A minibinder against a bacterial DUF4387 domain-containing protein

The binder covered a face of the bacterial DUF4387 domain-containing protein built mainly from β-strands and an adjoining loop. On this surface, lysines, arginines and a few acidic residues lay beside exposed phenylalanines and leucines. The binder was a helical protein of 79 residues.

Target sequence: MTQLSEVATDIRSKNAGPFWITVDVFLPDEETYHRATTSSLTDPLAIGAQFSVDPDHIRVFPLPELRVIKISLPRPRAQGSRGERDMHAGQQFVPLLGIHIGS

Starting binder sequence: SRNYSRKEGPKIVYAMALAYIFGGVSVREAGMEIYEMLNGDAKRAVDHAETLQKVPAFDEQERRALEEIRNELIREYLN

A model of the two together, with the target as the first chain:
């Protein structure tokens, strides 16, 4: 089992308006990108479980030309409502680091 | 880093747009880095920035950053 943090070349999150965040996952090559796109990283149920967010509100955008998987989700209410300190949502990707992307 | 494949151009432009959004570089630095990484092909860099602005998955902040980088590339390297 390989964790996302071990294969992504970069993972960035940011605000997308006041109520949404986006997460960009950069992959190093086509093989790793395709493996990631067939993993739980692109499964809204798995993503929702990691963030405690309703999976019906999660959008996943595979961007093959960039070798990026972009994920859009609501700000997690428990974290964002209780004195959110990260104005740019730069740390909101952390729950994804433990997602496994393959065998 | 100077021998990027044709597939790396859009990634380089997008990565610099994100660096600009996060405050890690100025728009001038982003433009210069893109220009150097694409071996001085400012027209190709501008074309990438224009194409990326049309990607439906991007938000307004990302589109605005790409437009600012496009304008910087034109101003510094194509005029």
């Amino acid at each position: 089992m390989t964790q996302l943090s071990e294969v992504a070349t970069d993972i960035r999150s940011k605000n997308a308006g006041p109520f949404w965040i986006t997460v960009d996952v950069f992959l190093p090559d086509e093989e790793t990108y395709h493996r990631a796109t067939t993993s739980s990283l692109t499964d809204p149920l798995a993503i929702g479980a990691q963030f405690s967010v309703d999976p019906d509100h999660i959008r996943v955008f595979p961007l093959p030309e960039l070798r990026v998987i972009k994920i859009s989700l609501p700000r997690p209410r428990a974290q964002g409502s209780r004195g959110e300190r990260d104005m740019h949502a730069g740390q909101q990707f952390v729950p994804l680091l433990g997602i496994h992307i393959g065998s | 880093s100077r021998n990027y494949s044709r597939k790396e151009g859009p990634k380089i432009v997008y990565a610099m747009a994100l660096a600009y959004i996060f405050g890690g570089v100025s728009v001038r630095e982003a433009g210069m880095e893109i220009y150097e990484m694409l071996n001085g092909d400012a027209k190709r860099a501008v074309d990438h920035a224009e194409t990326l602005q049309k990607v439906p998955a991007f938000d307004e902040q990302e589109r605005r950053a790409l437009e600012e980088i496009r304008n910087e590339l034109i101003r510094e390297y194509l005029n």

All structures and outcomes described here were predicted by computation, and none was tested in the laboratory. Each mutant was made from, and compared with, the best design up to that point, called the baseline.

1. Pro10Ala changed a residue in the binder's first helix that only grazed target Leu66. The mutant ranked about level with the baseline and was not kept. Alanine made marginal contact with target Glu65 and Leu66, and new hydrogen bonds from binder Lys7 and Lys11 to the target backbone brought no evident benefit.

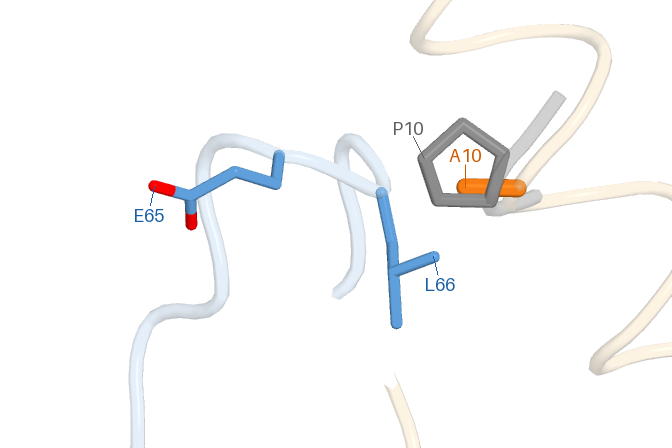
Pro10Ala beside target Glu65 and Leu66, with the old side chain gray, the new one orange and target residues blue. The close-ups each come from a single predicted structure, whose polar contacts are dashed; the description keeps to bonds found in a majority of the models.

2. Glu62Arg reversed a charge in the fourth helix, where the glutamate formed salt bridges with target Lys14 and Lys70, close to the like-charged target Asp24. Predicted affinity decreased sharply. No reliable binding pose emerged, probably because a positive side chain now faced the lysines.

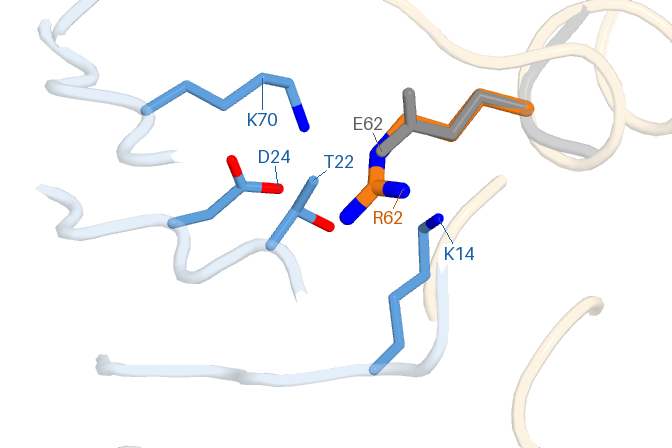
Glu62Arg superimposed on the baseline pose, near target Lys14, Asp24 and Lys70.

3. Glu62Met replaced the same lysine-pairing glutamate with a neutral side chain of similar length. This mutant ranked far lower and could not be placed confidently on the target. Avoiding a positive charge was apparently not enough, and the site seemed to need the carboxylate itself.

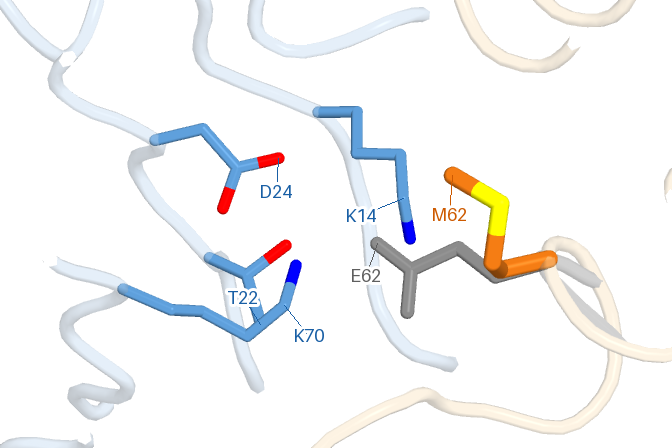
Glu62Met superimposed on the baseline pose, near target Lys14, Asp24 and Lys70.

4. Glu8Asp and Phe22Gln were made together in the first helix. The glutamate had paired with target Arg67, and the phenylalanine had rested against target Arg12, Ser13 and Lys14. The modelled interface improved greatly, and the mutant became the baseline. Asp8 kept the salt bridge, while Gln22 hydrogen-bonded to the backbone of target Ser13. Further hydrogen bonds joined binder Lys11 to the backbone of target Leu27, and the backbone of binder Ala15 to target Arg12. An amide plausibly suited this polar patch better than a ring, although neither mutation was tested alone here.

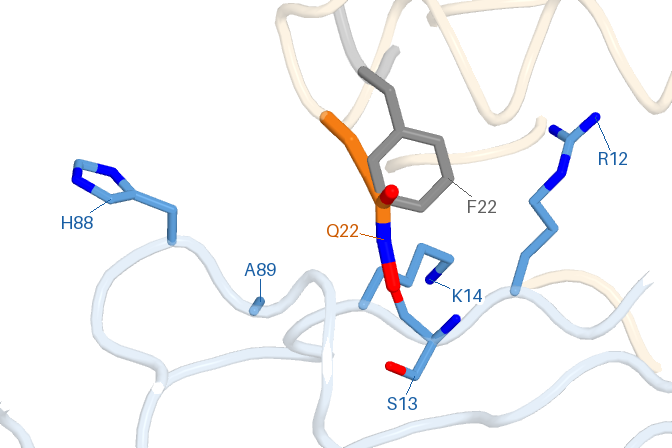
Phe22Gln beside target Arg12, Ser13 and Lys14.

5. Ala57Met enlarged a binder loop residue that lay against target Phe61. The mutation was expected to reduce affinity. Methionine touched the same ring without gaining another partner, so the contacts left the loss unexplained; the loop may have had little room for it.

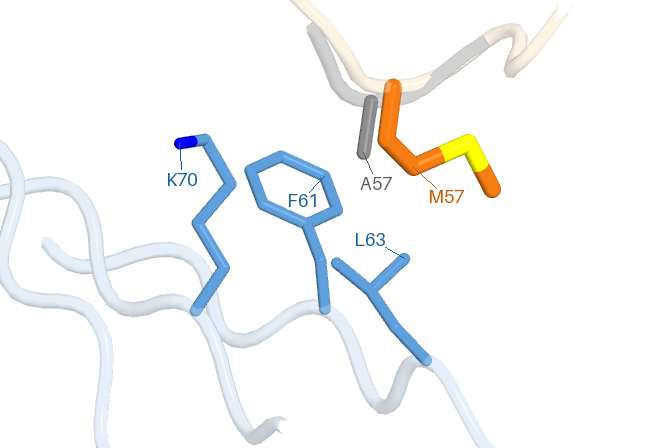
Ala57Met beside target Phe61, Leu63 and Lys70.

6. Tyr14His was combined with Gln22Trp. The tyrosine had hydrogen-bonded to target Asp24 and Lys70 while lying against target Phe26 and Leu66, and the glutamine had bonded to the backbone of target Ser13. The modelled interface deteriorated severely, leaving no dependable pose. Either a shorter reach at position 14 or added bulk at position 22 could have been responsible.

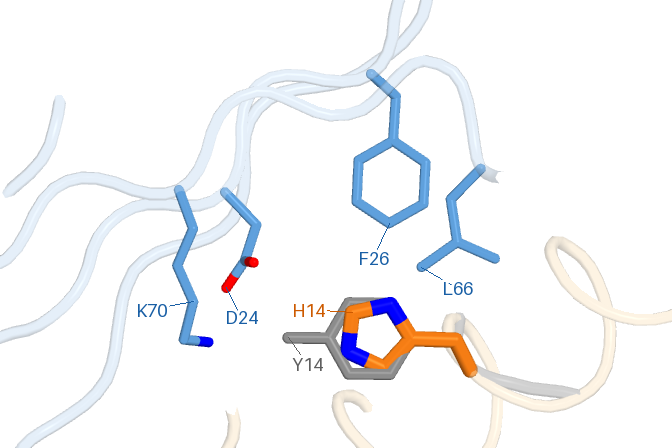
Tyr14His overlaid on the baseline pose, with target Asp24, Phe26, Leu66 and Lys70.

7. Val55Ala and Glu62Val altered a loop valine that brushed target Leu63 and the glutamate that bridged target Lys14 and Lys70. The pair ranked far below the baseline, with no convincing placement. Loss of the carboxylate was the likelier cause, given mutants 2 and 3, but a contribution from Val55Ala could not be excluded.

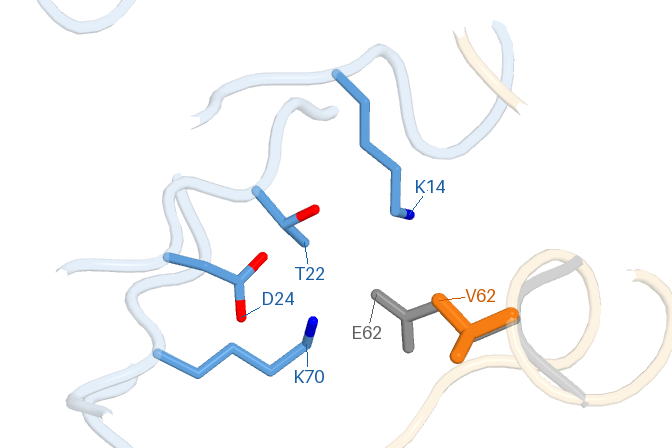
Glu62Val overlaid on the baseline pose, with target Lys14, Asp24 and Lys70.

8. Lys11Gln neutralized a first-helix lysine that touched target Phe26, bonded to the backbone of target Leu27 and sat near target Arg67. Predicted affinity increased, and the mutation was carried forward. Glutamine kept the Phe26 and Leu27 contacts and added hydrogen bonds to the backbone of target Leu66 and Arg67. An amide can both donate and accept such bonds. Together with relief of charge repulsion, this probably outweighed the contacts that binder Ile21 and Gln61 lost with target Lys14.

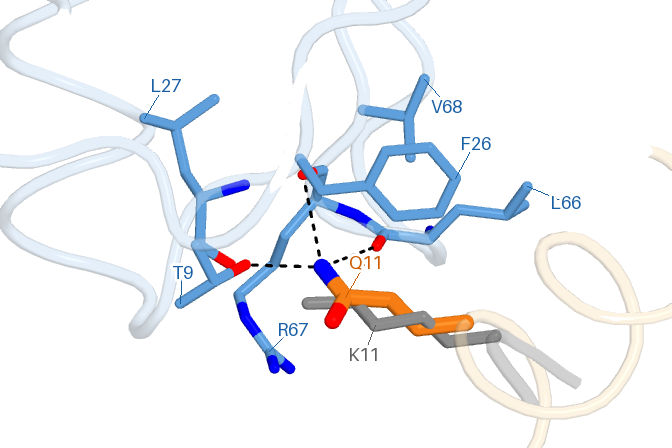
Lys11Gln among target Phe26, Leu27, Leu66 and Arg67.

9. Asp8Trp and Ala15Tyr put aromatic rings in the first helix, where the aspartate had paired with target Arg67 and the alanine had met target Arg12 and Phe26. The mutant ranked lower. Trp8 traded the salt bridge for contact with target Thr9, and Tyr15 hydrogen-bonded to target Asp10 and Arg12. The added contacts did not account for the decline, which could not be assigned to either mutation.

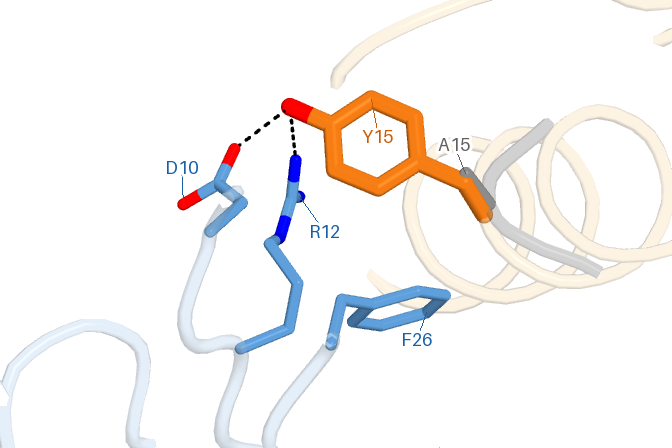
Ala15Tyr beside target Asp10, Arg12 and Phe26.

10. Pro10Leu replaced the proline that skimmed target Glu65 and Leu66. This mutation was expected to enhance affinity and entered the baseline. Leucine settled against target Leu66, and binder Lys7 gained a salt bridge with target Glu30 and a hydrogen bond to the backbone of target Pro64. Since alanine had made no difference, the benefit probably came from the larger hydrophobic side chain more than from removing a helical proline.

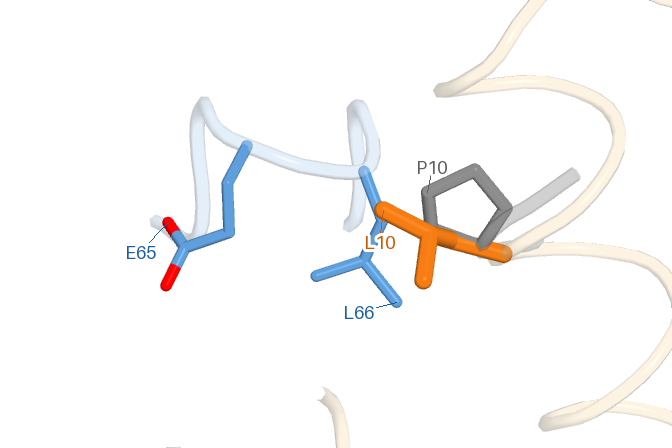
Pro10Leu beside target Glu65 and Leu66.

11. Tyr14Gln removed the ring that lay on target Phe26 and Leu66 and bonded to target Asp24 and Lys70. Predicted affinity was essentially unchanged, and tyrosine was retained. Glutamine still reached Asp24, Phe26 and Leu66, which may have sufficed, although the bond to Lys70 disappeared, as did the salt bridge from binder Glu62 to target Lys14.

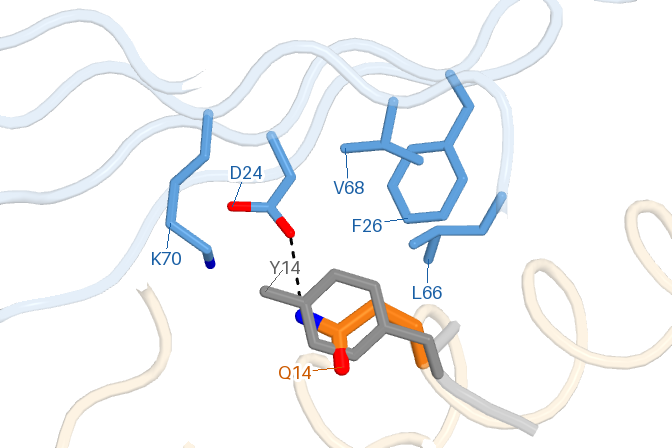
Tyr14Gln among target Asp24, Phe26, Leu66 and Lys70.

12. Glu62Tyr put a phenol in place of the carboxylate paired with target Lys14 and Lys70. The modelled interface deteriorated greatly, and the binder's position became uncertain. A neutral hydroxyl on a bulky ring apparently could not stand in for a negative charge.

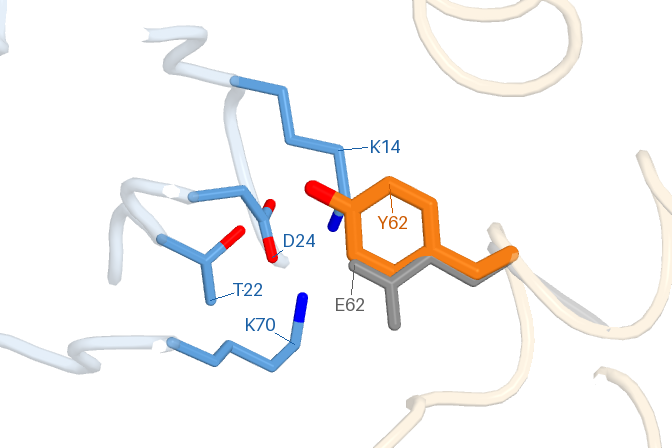
Glu62Tyr superimposed on the baseline pose, near target Lys14, Asp24 and Lys70.

13. Leu52Ser shortened a third-helix residue that packed against target Leu66. A large decrease in predicted affinity followed, and no trustworthy pose was found. Small, polar serine probably left a gap in the hydrophobic cover of Leu66, and may also have loosened the binder's own fold.

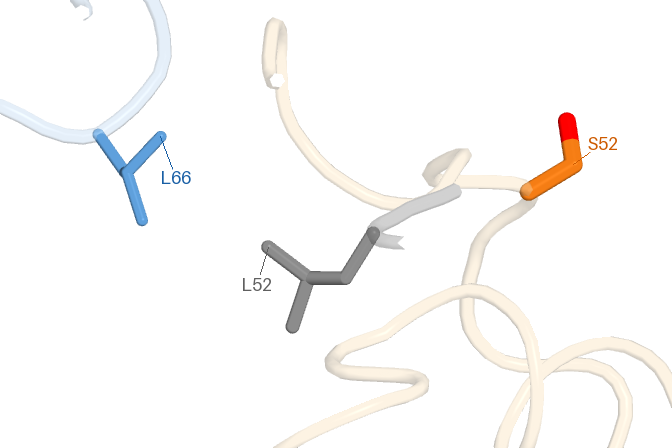
Leu52Ser overlaid on the baseline pose, next to target Leu66.

14. Asp59Trp replaced a loop aspartate that formed a salt bridge with target Lys14. The mutant ranked much lower. Tryptophan lay against target Ala16 and Thr22 instead, and this packing seemed a poor exchange for the ion pair.

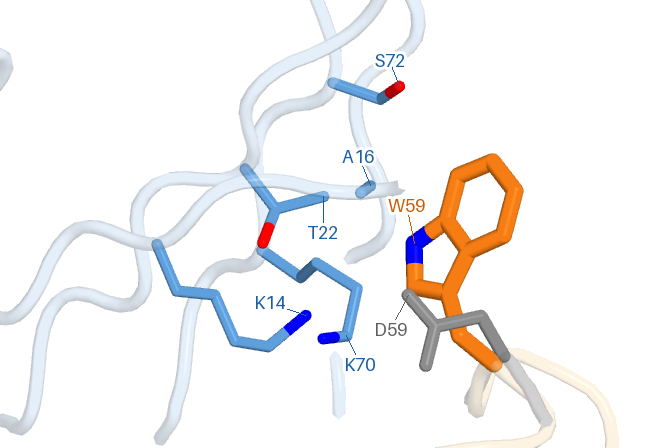
Asp59Trp beside target Lys14, Ala16 and Thr22.

15. Asp8Glu restored the starting residue at the position paired with target Arg67. The ranking hardly moved, and aspartate stayed. Glutamate made only glancing contact with the arginine, suggesting that this salt bridge mattered little and that Phe22Gln had supplied most of the gain in mutant 4, though the background had since changed.

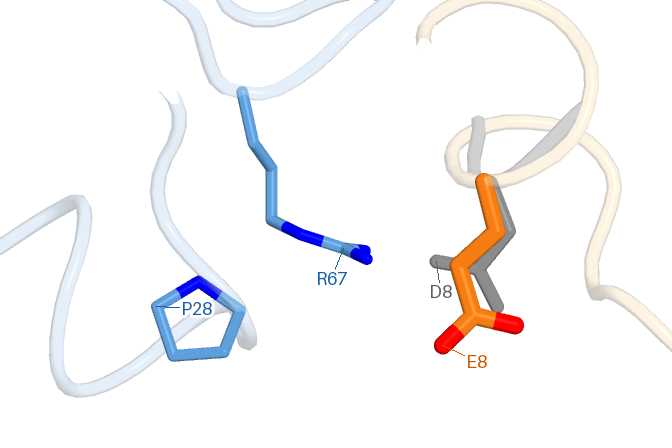
Asp8Glu beside target Pro28 and Arg67.

16. Ala19Glu added an acid to the first helix, where alanine had scarcely reached target Arg12. The modelled interface neither improved nor deteriorated appreciably, so the baseline stood. A salt bridge with Arg12 did form, but the cost of desolvating and ordering the side chains may have cancelled its benefit.

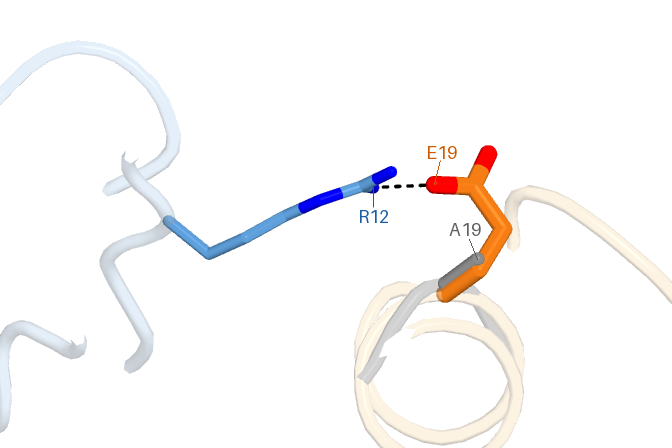
Ala19Glu next to target Arg12.

17. Gln11Leu was paired with Tyr14Asp. The glutamine had bonded to the backbone of target Leu27, Leu66 and Arg67, and the tyrosine to target Asp24 and Lys70. Predicted affinity decreased steeply, and the complex had no well-defined arrangement. A leucine side chain cannot hydrogen-bond, and the new aspartate may have repelled target Asp24, but the effects were not separated.

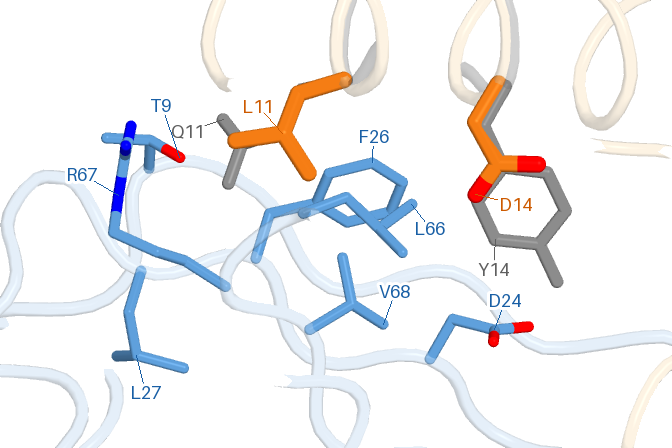
Gln11Leu and Tyr14Asp overlaid on the baseline pose, with target Asp24, Phe26, Leu27, Leu66 and Arg67.

18. Val27Ala and Ile69Val trimmed residues in the binder's second and fourth helices, neither in persistent contact with the target. The mutant ranked alongside the baseline and was not adopted. The smaller side chains also stayed off the interface, and the fold presumably tolerated them.

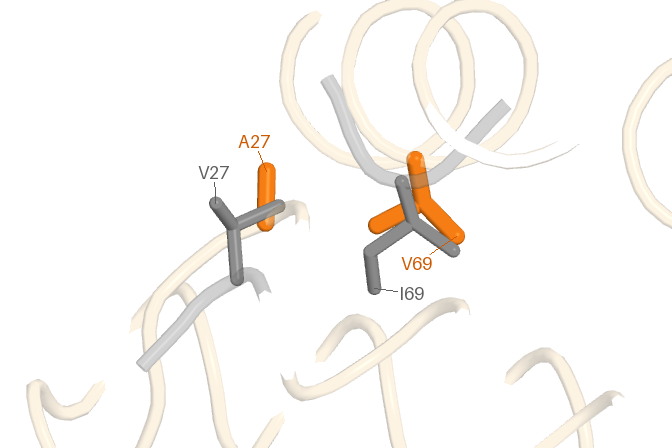
Val27Ala and Ile69Val in the binder, with no target residue near enough to show.

The best design was mutant 10, which carried Glu8Asp, Pro10Leu, Lys11Gln and Phe22Gln. It ranked far higher than the starting design, and its interface was predicted with confidence.

Final binder sequence: SRNYSRKDGLQIVYAMALAYIQGGVSVREAGMEIYEMLNGDAKRAVDHAETLQKVPAFDEQERRALEEIRNELIREYLN

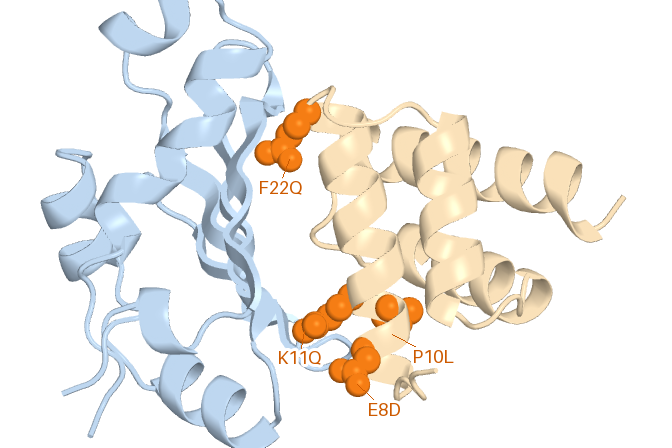
The final complex, with the target pale blue, the binder pale orange and side chains that differ from the start as orange spheres.

The predictions favored acidic binder residues facing the target's lysines: Glu62 toward Lys14 and Lys70, and Asp59 toward Lys14. They also favored hydrophobic cover for target Leu66, supplied by binder Leu10 and Leu52, and a small residue at binder position 57 against target Phe61. Binder Leu18 and Phe58 added packing on target Phe26 and Leu63, respectively, but were never varied.

Where the target offered backbone groups, the preferred designs had neutral amides, at binder positions 11 and 22. Position 14 accepted tyrosine or glutamine, each able to bond to target Asp24 while touching target Phe26 and Leu66, and position 8 accepted either acid.

The predictions argued against replacing the acid at binder position 62, and against tryptophan at 59, serine at 52, methionine at 57 or lysine at 11, near target Arg67. Aromatic residues at 22, or at 8 and 15 together, occurred in lower-ranked designs, though only paired mutations tested them. An extra contact did not by itself raise predicted affinity.